The starting design was a 124-residue nanobody against a DUF5678 domain-containing protein from a candidate division TA06 bacterium.

Target: MAKPTTTKIPGALLDELTAASIDDPKWLAENYSALVRRYPDQFVAVFNKKVVGSHRDISELMRLVDRRLPRVSKLVSTEYLTSKKATVIL

Starting nanobody: EVQLVESGGGLVRAGGSLRLSCAASLRTSGYDIIVMGWFRQDPGKEREFVAAIRWNSGYTSYPDSVKGRFTISKDNARNAVYLQMNNLKPEDTAVYYCAVLAFSDLGSPPEVYWGQGTQVTVSS

This is the structural model for those sequences.
């Protein structure tokens, strides 16, 4: 029916869309051990505190994220999850 | 498809309170709500931002005109938001619209969905 276009998203909601990604790097750091158990030795992409893709190759991960999250793929946080114990100690 | 059901509007004297409700009906489990919120509109004016809540974090946002008087909250199980409006003033009189920004399962960009609006009237 009368559906608003995506070009008519109010600025306040666009700000919230961007803000939804702000804490993702901290969330990644806080959840690193759990994530490496599920996705060992690969890259993950996170948006809005959710894993939205994983792949061993960063270029392939970004292609997958571009398909999954059109328009917001630049907002994802990516991290390589190593199973090597010496590299995860901070 | 997202459908929004709003309720709770009405007539109240200045200084009074109202609580608005909005529930989102999601047809599929693949919709990812990013933010829900409230806007209001006076006749002849553009919609004005009133409140938003980021779905996953719970962080809330308000303009100065309502800060301290309005509180947005959510119920994850019902995909619902509520707007508690306290110490209402005549200038709060408007049609209030619920809004949802969400991804769909169809691989589309995020879209905004609007409710039909509910009238809030604050008399002197």
């Amino acid at each position: 029916m009368a559906k608003p276009t995506t070009t008519k998203i109010p600025g306040a909601l666009l700000d919230e869309l961007t803000a939804a990604s702000i804490d993702d790097p901290k969330w990644l750091a806080e959840n690193y051990s759990a994530l490496v158990r599920r996705y060992p030795d690969q890259f993950v992409a996170v948006f809005n505190k959710k894993v939205v893709g994983s792949h061993r190759d960063i270029s392939e991960l970004m292609r997958l994220v571009d398909r999954r999250l059109p328009r917001v793929s630049k907002l994802v946080s990516t991290e390589y999850l190593t199973s090597k114990k010496a590299t995860v100690i901070l | 498809e997202v459908q929004l059901v709003e309720s709770g509007g009405g007539l109240v004297r200045a200084g009074g309170s109202l609580r608005l409700s909005c529930a989102a009906s999601l047809r599929t489990s693949g919709y990812d709500i990013i933010v829900m919120g409230w806007f209001r509109q006076d006749p002849g004016k553009e919609r004005e931002f009133v409140a938003a809540i980021r779905w996953n974090s719970g962080y809330t946002s308000y303009p100065d005109s309502v800060k301290g008087r309005f509180t947005i909250s959510k119920d994850n199980a019902r995909n619902a938001v509520y707007l508690q409006m306290n110490n209402l003033k005549p200038e709060d009189t408007a049609v209030y619209y619920c809004a949802v920004l969400a991804f769909s399962d169809l691989g589309s960009p995020p879209e905004v969905y609007w409710g039909q609006g509910t009238q809030v009237t604050v008399s002197s």

Residues are numbered sequentially along each chain, not by an antibody scheme. All structures and outcomes here are model predictions, and experiments might show otherwise.

The nanobody lay across the target's helical residues Ala12, Leu13, Glu16 and Leu17 and the neighbouring Ile9 and Pro10, using all three CDRs and framework residues Phe39, Phe49 and Trp114. At the edges, CDR1 and CDR2 reached target Lys50 and Asn48, and CDR3 reached target Phe47 and Leu69. This design was the first reference, the best so far against which variants were compared.

## Variant 1: positions 33, 59, 101, 107

This variant had tyrosine in place of Ile33, arginine in place of Tyr59, isoleucine in place of Leu101 and asparagine in place of Gly107. Leu101, in CDR3, had packed against target Ile9, Leu13 and Leu17; the others made little or no contact. The predicted hold on the target was looser than the reference's. No reliable pose emerged to show why.

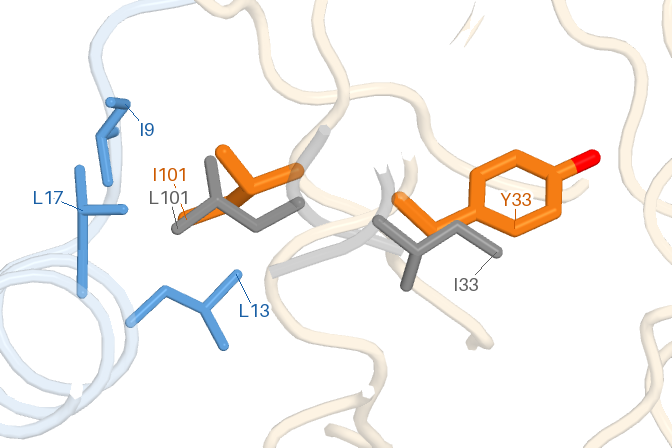
Isoleucine at 101 and tyrosine at 33, with target Ile9, Leu13 and Leu17 (old side chains gray, new ones orange, target blue). Dashes in these pictures mark polar contacts in a single prediction; the discussion ignores those that don't recur across predictions.

## Variant 2: positions 107, 108, 110, 112

CDR3 received asparagine in place of Gly107, alanine in place of Ser108, serine in place of Pro110 and isoleucine in place of Val112. Only Val112 had made substantial contact, with target Ile9. Per the model, the set probably impaired recognition severely. The pose was uncertain, but replacing glycine and proline may have reshaped the loop.

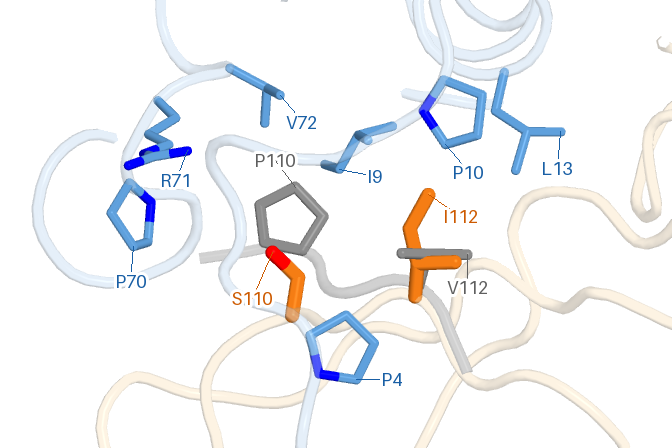
Isoleucine at 112 and serine at 110, overlaid on the reference pose with target Ile9, Pro10 and Pro70.

## Variant 3: positions 32, 54, 101, 109

The mutations were threonine in place of Asp32, tyrosine in place of Arg54, and isoleucine in place of both Leu101 and Pro109. Asp32 and Arg54 had formed salt bridges to target Lys50 and Glu16, respectively. For predicted binding, the combination was highly detrimental. It had no dependable pose, so lost charge pairing could not be separated from altered CDR3 packing.

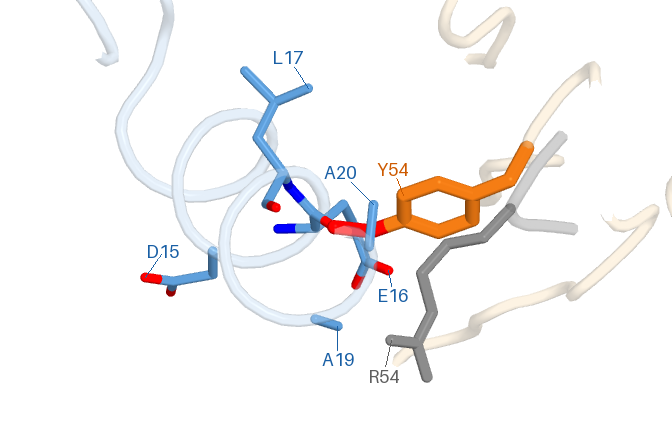
Tyrosine at 54, with target Glu16, Ala19 and Ala20.

## Variant 4: position 54

CDR2 carried serine in place of Arg54, which had paired with target Glu16 and hydrogen-bonded to the target's Ala19 backbone. The modelled hold was neither firmer nor looser. Serine kept only packing on Ala19, while CDR1 gained contacts with target Phe47 and Asn48. The salt bridge appeared dispensable, perhaps offset by those gains.

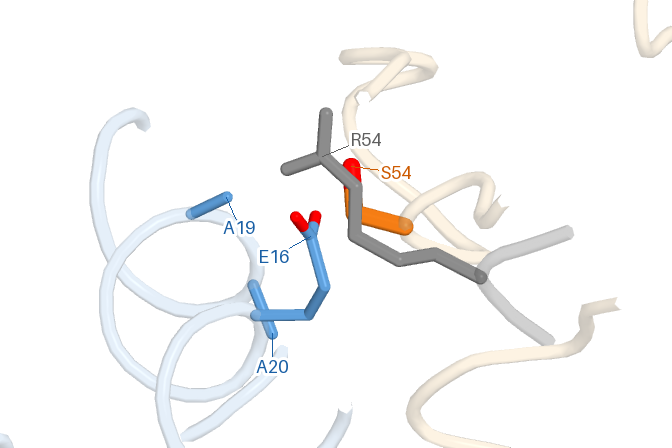
Serine at 54, with target Glu16, Ala19 and Ala20.

## Variant 5: positions 56, 59, 99, 101

This variant had glycine in place of Asn56, phenylalanine in place of Tyr59, leucine in place of Ala99 and asparagine in place of Leu101. Asn56 had hydrogen-bonded to the target's Asn48 backbone, and Ala99 had grazed target Leu13 beside Leu101. The model suggested badly impaired recognition and found no convincing pose. Polar asparagine on a hydrophobic patch was one possible cause.

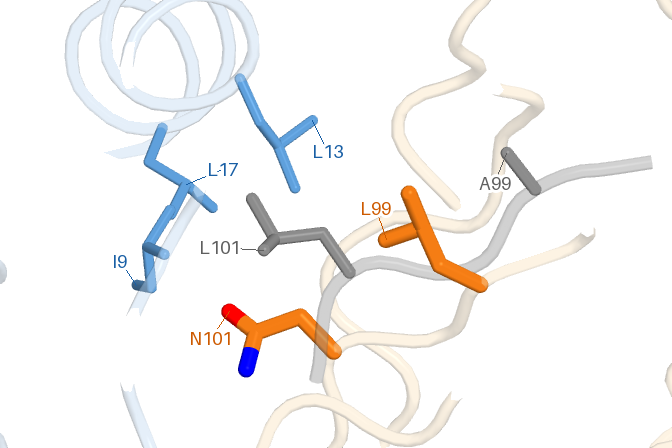
Asparagine at 101 and leucine at 99, with target Ile9, Leu13 and Leu17.

## Variant 6: positions 54, 56, 106, 110

The mutations were serine in place of both Arg54 and Asn56, histidine in place of Leu106 and leucine in place of Pro110. The CDR2 pair had bonded to target Glu16, Ala19 and Asn48; Leu106 had no stable partner, and Pro110 only brushed the target. For predicted binding, the set was strongly beneficial, and it became the reference.

Ser54 hydrogen-bonded to target Glu16 and Ser56 to target Asn48, while His106 grazed target Arg68. Leu110 packed against target Phe47 and Leu69 and formed a backbone-to-backbone hydrogen bond with Arg68. Tyr59 settled onto target Glu16 and Ala19, though Val112 left target Ile9. Leucine offers a backbone NH that proline lacks, which may have helped anchor CDR3, but its contribution was not isolated.

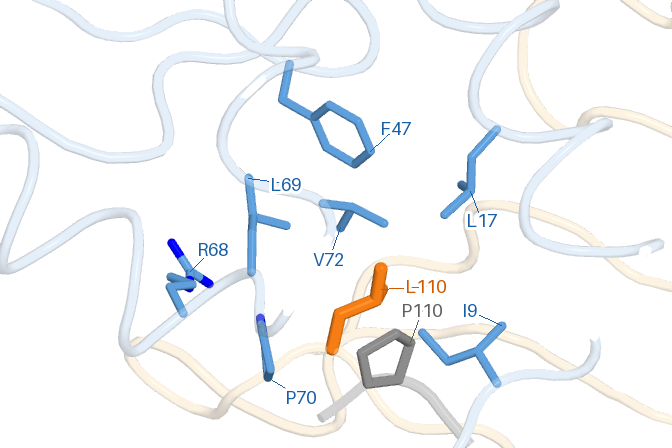
Leucine at 110, with target Phe47, Arg68 and Leu69.

## Variant 7: positions 61, 99, 109, 110

This variant had threonine in place of Ser61, serine in place of Ala99, glycine in place of Pro109 and threonine in place of Leu110. Ser61 had hydrogen-bonded to target Glu16, and Pro109 and Leu110 had lain along target Arg68 to Pro70. The predicted hold was far looser, with no reliable pose. A more flexible, less hydrophobic CDR3 may have contributed.

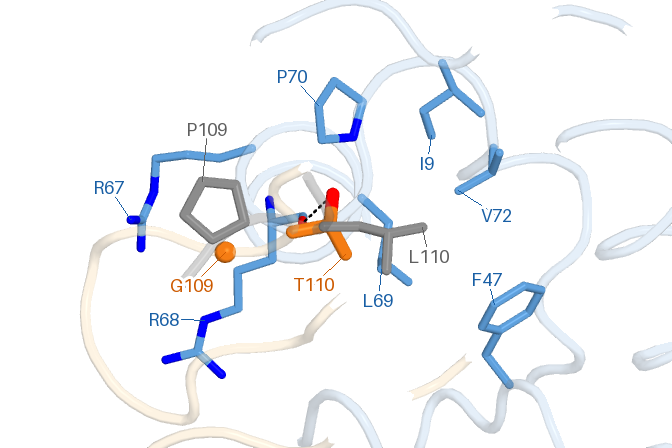
Threonine at 110 and glycine at 109, with target Arg68, Leu69 and Pro70.

## Variant 8: position 34

CDR1 carried phenylalanine in place of Ile34, which had packed against target Leu17 and Asn48. Per the model, this probably enhanced recognition greatly, and the variant became the reference. The ring kept both contacts and added target Phe47, Lys50 and Val52, although Pro109 left target Pro70. It apparently filled a largely nonpolar site that isoleucine had only partly occupied.

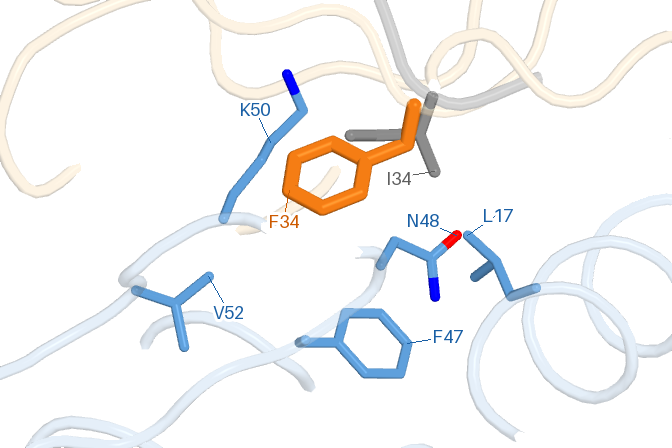
Phenylalanine at 34, with target Leu17, Phe47, Asn48, Lys50 and Val52.

## Variant 9: positions 35, 57, 60, 61

The mutations were leucine in place of Val35, proline in place of Ser57, alanine in place of Thr60 and glutamine in place of Ser61. Val35 had packed on target Glu16 and Leu17, and Ser61 had bonded to Glu16; the others were peripheral. The computed effect on binding was highly detrimental. Leu35 met target Leu13 instead, Gln61 lacked the hydrogen bond, and Ala52 and Tyr59 came off Glu16. The larger side chains may have displaced CDR2.

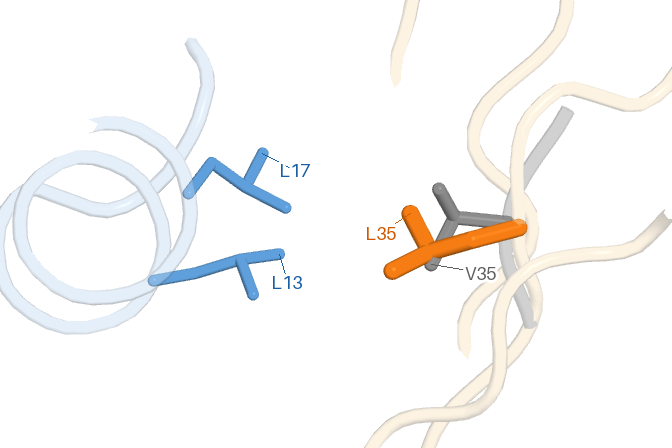
Leucine at 35 with target Leu13 and Leu17, the reference overlaid on the variant's pose.

## Variant 10: positions 35, 54, 101, 109

This variant had alanine in place of both Val35 and Leu101, arginine in place of Ser54 and isoleucine in place of Pro109. The old residues had contacted target Ile9, Glu16, Leu17 and Arg68 between them. The modelled hold was much looser and the pose unresolved. Two alanines may have left a gap over Leu17.

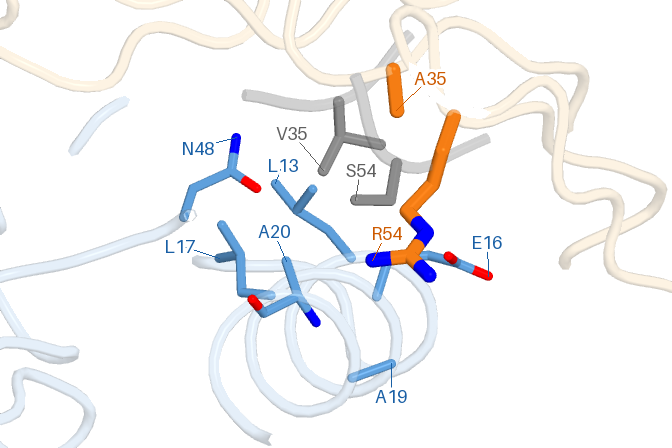
Arginine at 54 and alanine at 35, with target Leu13, Glu16 and Leu17.

## Variant 11: position 59

CDR2 carried methionine in place of Tyr59, which had rested on target Glu16 and Ala19. The model suggested that recognition stayed intact, and the reference was kept. Methionine made the same contacts, so neither ring nor hydroxyl seemed necessary.

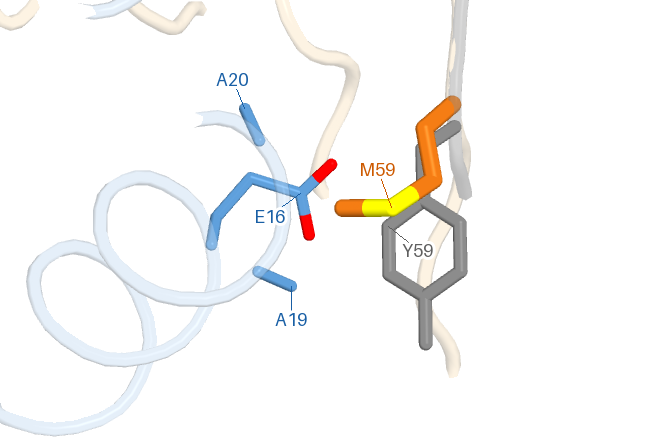
Methionine at 59, with target Glu16, Ala19 and Ala20.

## Variant 12: position 110, aspartate

CDR3 carried aspartate in place of Leu110, which had packed on target Leu69 and bonded to the target's Arg68 backbone. For predicted binding, this was severely detrimental. Aspartate lost both contacts and only skimmed the surface, while Phe103 left target Val52 and Ser108 lost its bond to Arg68. A carboxylate, costly to strip of water, probably could not occupy this nonpolar site.

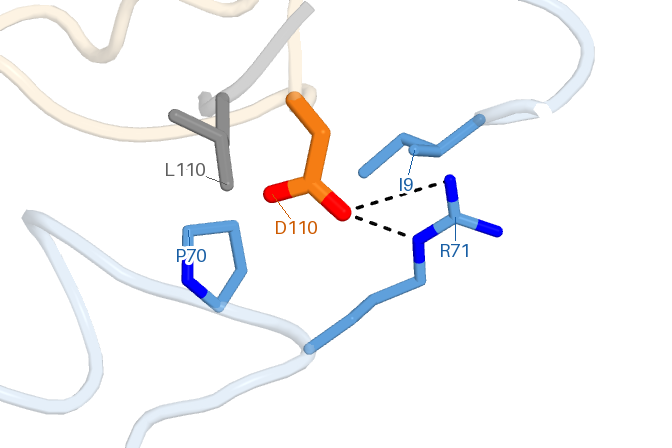
Aspartate at 110 with target Ile9, Pro70 and Arg71, the reference overlaid on the variant's pose.

## Variant 13: position 110, isoleucine

The same site, against target Arg68 and Leu69, received isoleucine in place of Leu110. The predicted hold was about as firm as the reference's, and leucine stayed. Isoleucine preserved the packing and backbone bond, suggesting that hydrophobic bulk mattered more than exact branching.

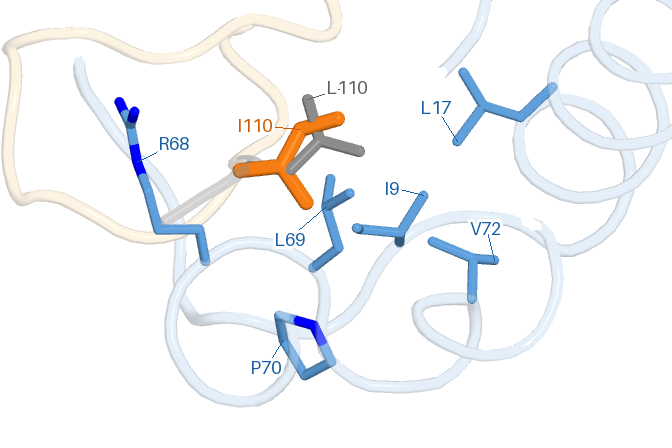
Isoleucine at 110, with target Ile9, Arg68 and Leu69.

## Variant 14: positions 57, 101, 109, 111

The mutations were methionine in place of Ser57, tyrosine in place of both Leu101 and Pro109, and threonine in place of Glu111. Leu101 had packed on target Ile9 and Leu17, and Pro109 on target Arg68; the others contributed little contact. Per the model, recognition was probably much impaired. No trustworthy pose emerged, though tyrosine at 101 may have crowded the interface.

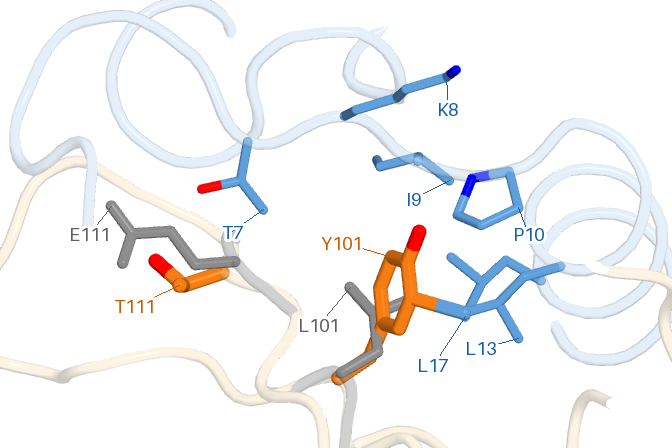
Tyrosine at 101 and threonine at 111, with target Ile9, Leu13 and Leu17.

## Variant 15: positions 32, 54, 61, 101

This variant had glutamate in place of Asp32, alanine in place of Ser54, phenylalanine in place of Ser61 and arginine in place of Leu101. Asp32 had paired with target Lys50, both serines had bonded to target Glu16, and Leu101 had covered target Ile9 and Leu17. The computed effect was strongly detrimental, with no settled pose. Charge at 101 and bulk at 61 were both plausible causes.

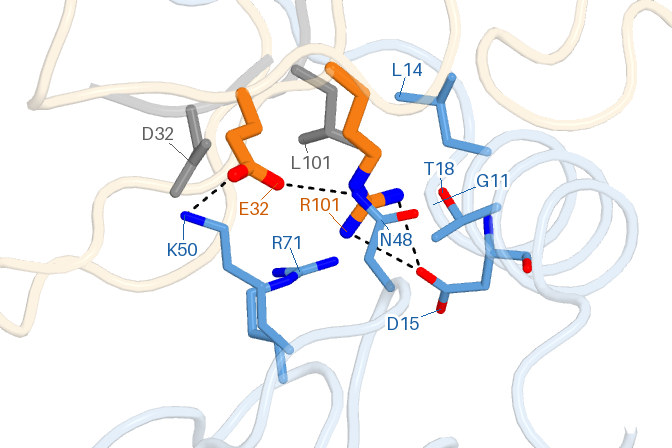
Arginine at 101 and glutamate at 32, with target Leu14, Asp15 and Lys50.

## Variant 16: position 109

CDR3 carried arginine in place of Pro109, which had packed on target Arg68. The modelled hold was essentially unchanged, and proline stayed. Arginine contacted both Arg68 and target Pro70, suggesting an edge position that tolerated length and charge.

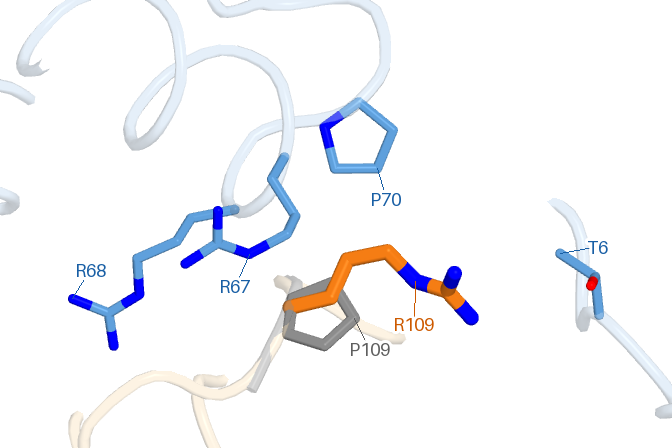
Arginine at 109, with target Arg67, Arg68 and Pro70.

## Variant 17: position 61

CDR2 carried aspartate in place of Ser61, the hydrogen-bond partner of target Glu16. The model suggested impaired recognition. Aspartate put a negative charge beside Glu16, probably trading a hydrogen bond for repulsion, despite new packing between Val112 and target Thr6.

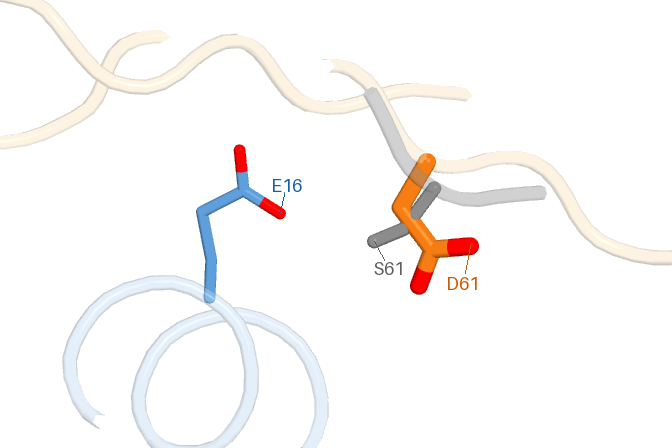
Aspartate at 61, with target Glu16.

## Variant 18: position 34

CDR1 carried tyrosine in place of Phe34, which had nestled among target Leu17, Phe47, Asn48, Lys50 and Val52. For predicted binding, the added hydroxyl was highly detrimental. Tyrosine lost Lys50 and Val52, Phe103 came off Val52 and target Leu69, and Ser108 lost its bond to target Arg68. The site seemed too tight or too nonpolar for a hydroxyl.

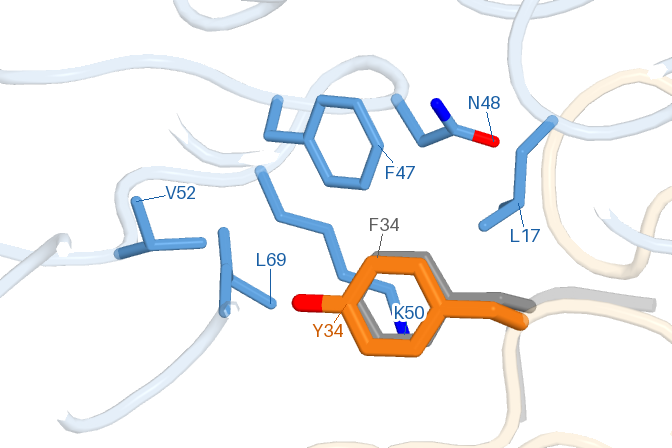
Tyrosine at 34, with target Leu17, Phe47, Lys50 and Val52.

## Variant 19: positions 54, 56, 61, 109

The mutations were glycine in place of Ser54, threonine in place of both Ser56 and Ser61, and serine in place of Pro109. The serines had bonded to target Glu16 and Asn48, and Pro109 had touched target Arg68. The predicted hold was far looser. Positions 54 and 61 kept their bonds and 109 its packing, but Thr56 traded Asn48 for target Lys49, and Tyr59 left Glu16. These modest shifts did not fully explain the drop.

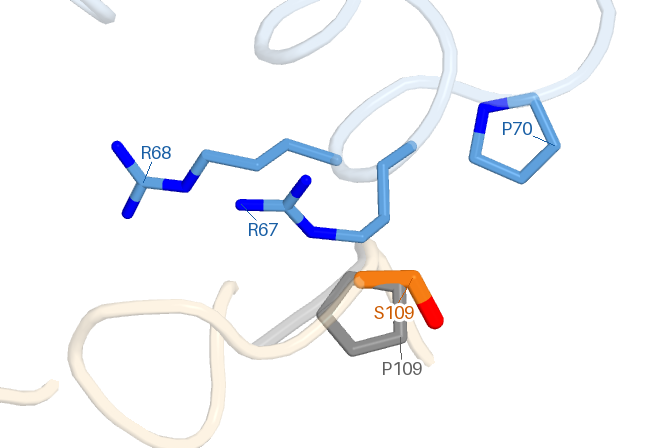
Serine at 109, with target Arg67, Arg68 and Pro70.

## The resulting design

Variant 8 was the best overall, with a confidently modelled interface and far better predicted binding than the start. It carried Phe34, Ser54, Ser56, His106 and Leu110.

Final nanobody: EVQLVESGGGLVRAGGSLRLSCAASLRTSGYDIFVMGWFRQDPGKEREFVAAISWSSGYTSYPDSVKGRFTISKDNARNAVYLQMNNLKPEDTAVYYCAVLAFSDHGSPLEVYWGQGTQVTVSS

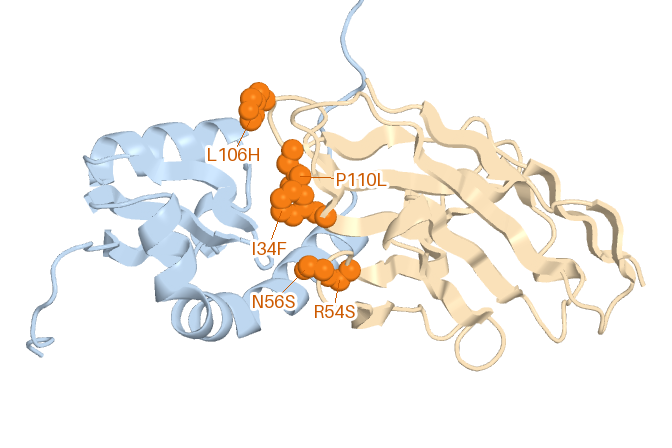
The final complex, target pale blue and nanobody pale orange, with side chains that differ from the start as orange spheres.

The predictions favored nonpolar contacts bordered by small polar residues. The clearest preferences were phenylalanine at nanobody position 34, against target Leu17, Phe47 and Val52, and leucine or isoleucine at 110, against target Leu69 with a backbone bond to Arg68. Serines at 54 and 61 suited target Glu16, and serine at 56 suited target Asn48. The Asp32 salt bridge to target Lys50 persisted, as did packing by Val35, Phe103 and the framework. Leu101 also looked worth keeping: every variant replacing it fared worse, though it was never changed alone. Position 59 accepted methionine and 109 arginine. The predictions argued against a hydroxyl on the ring at 34 and against negative charge at 61 or 110.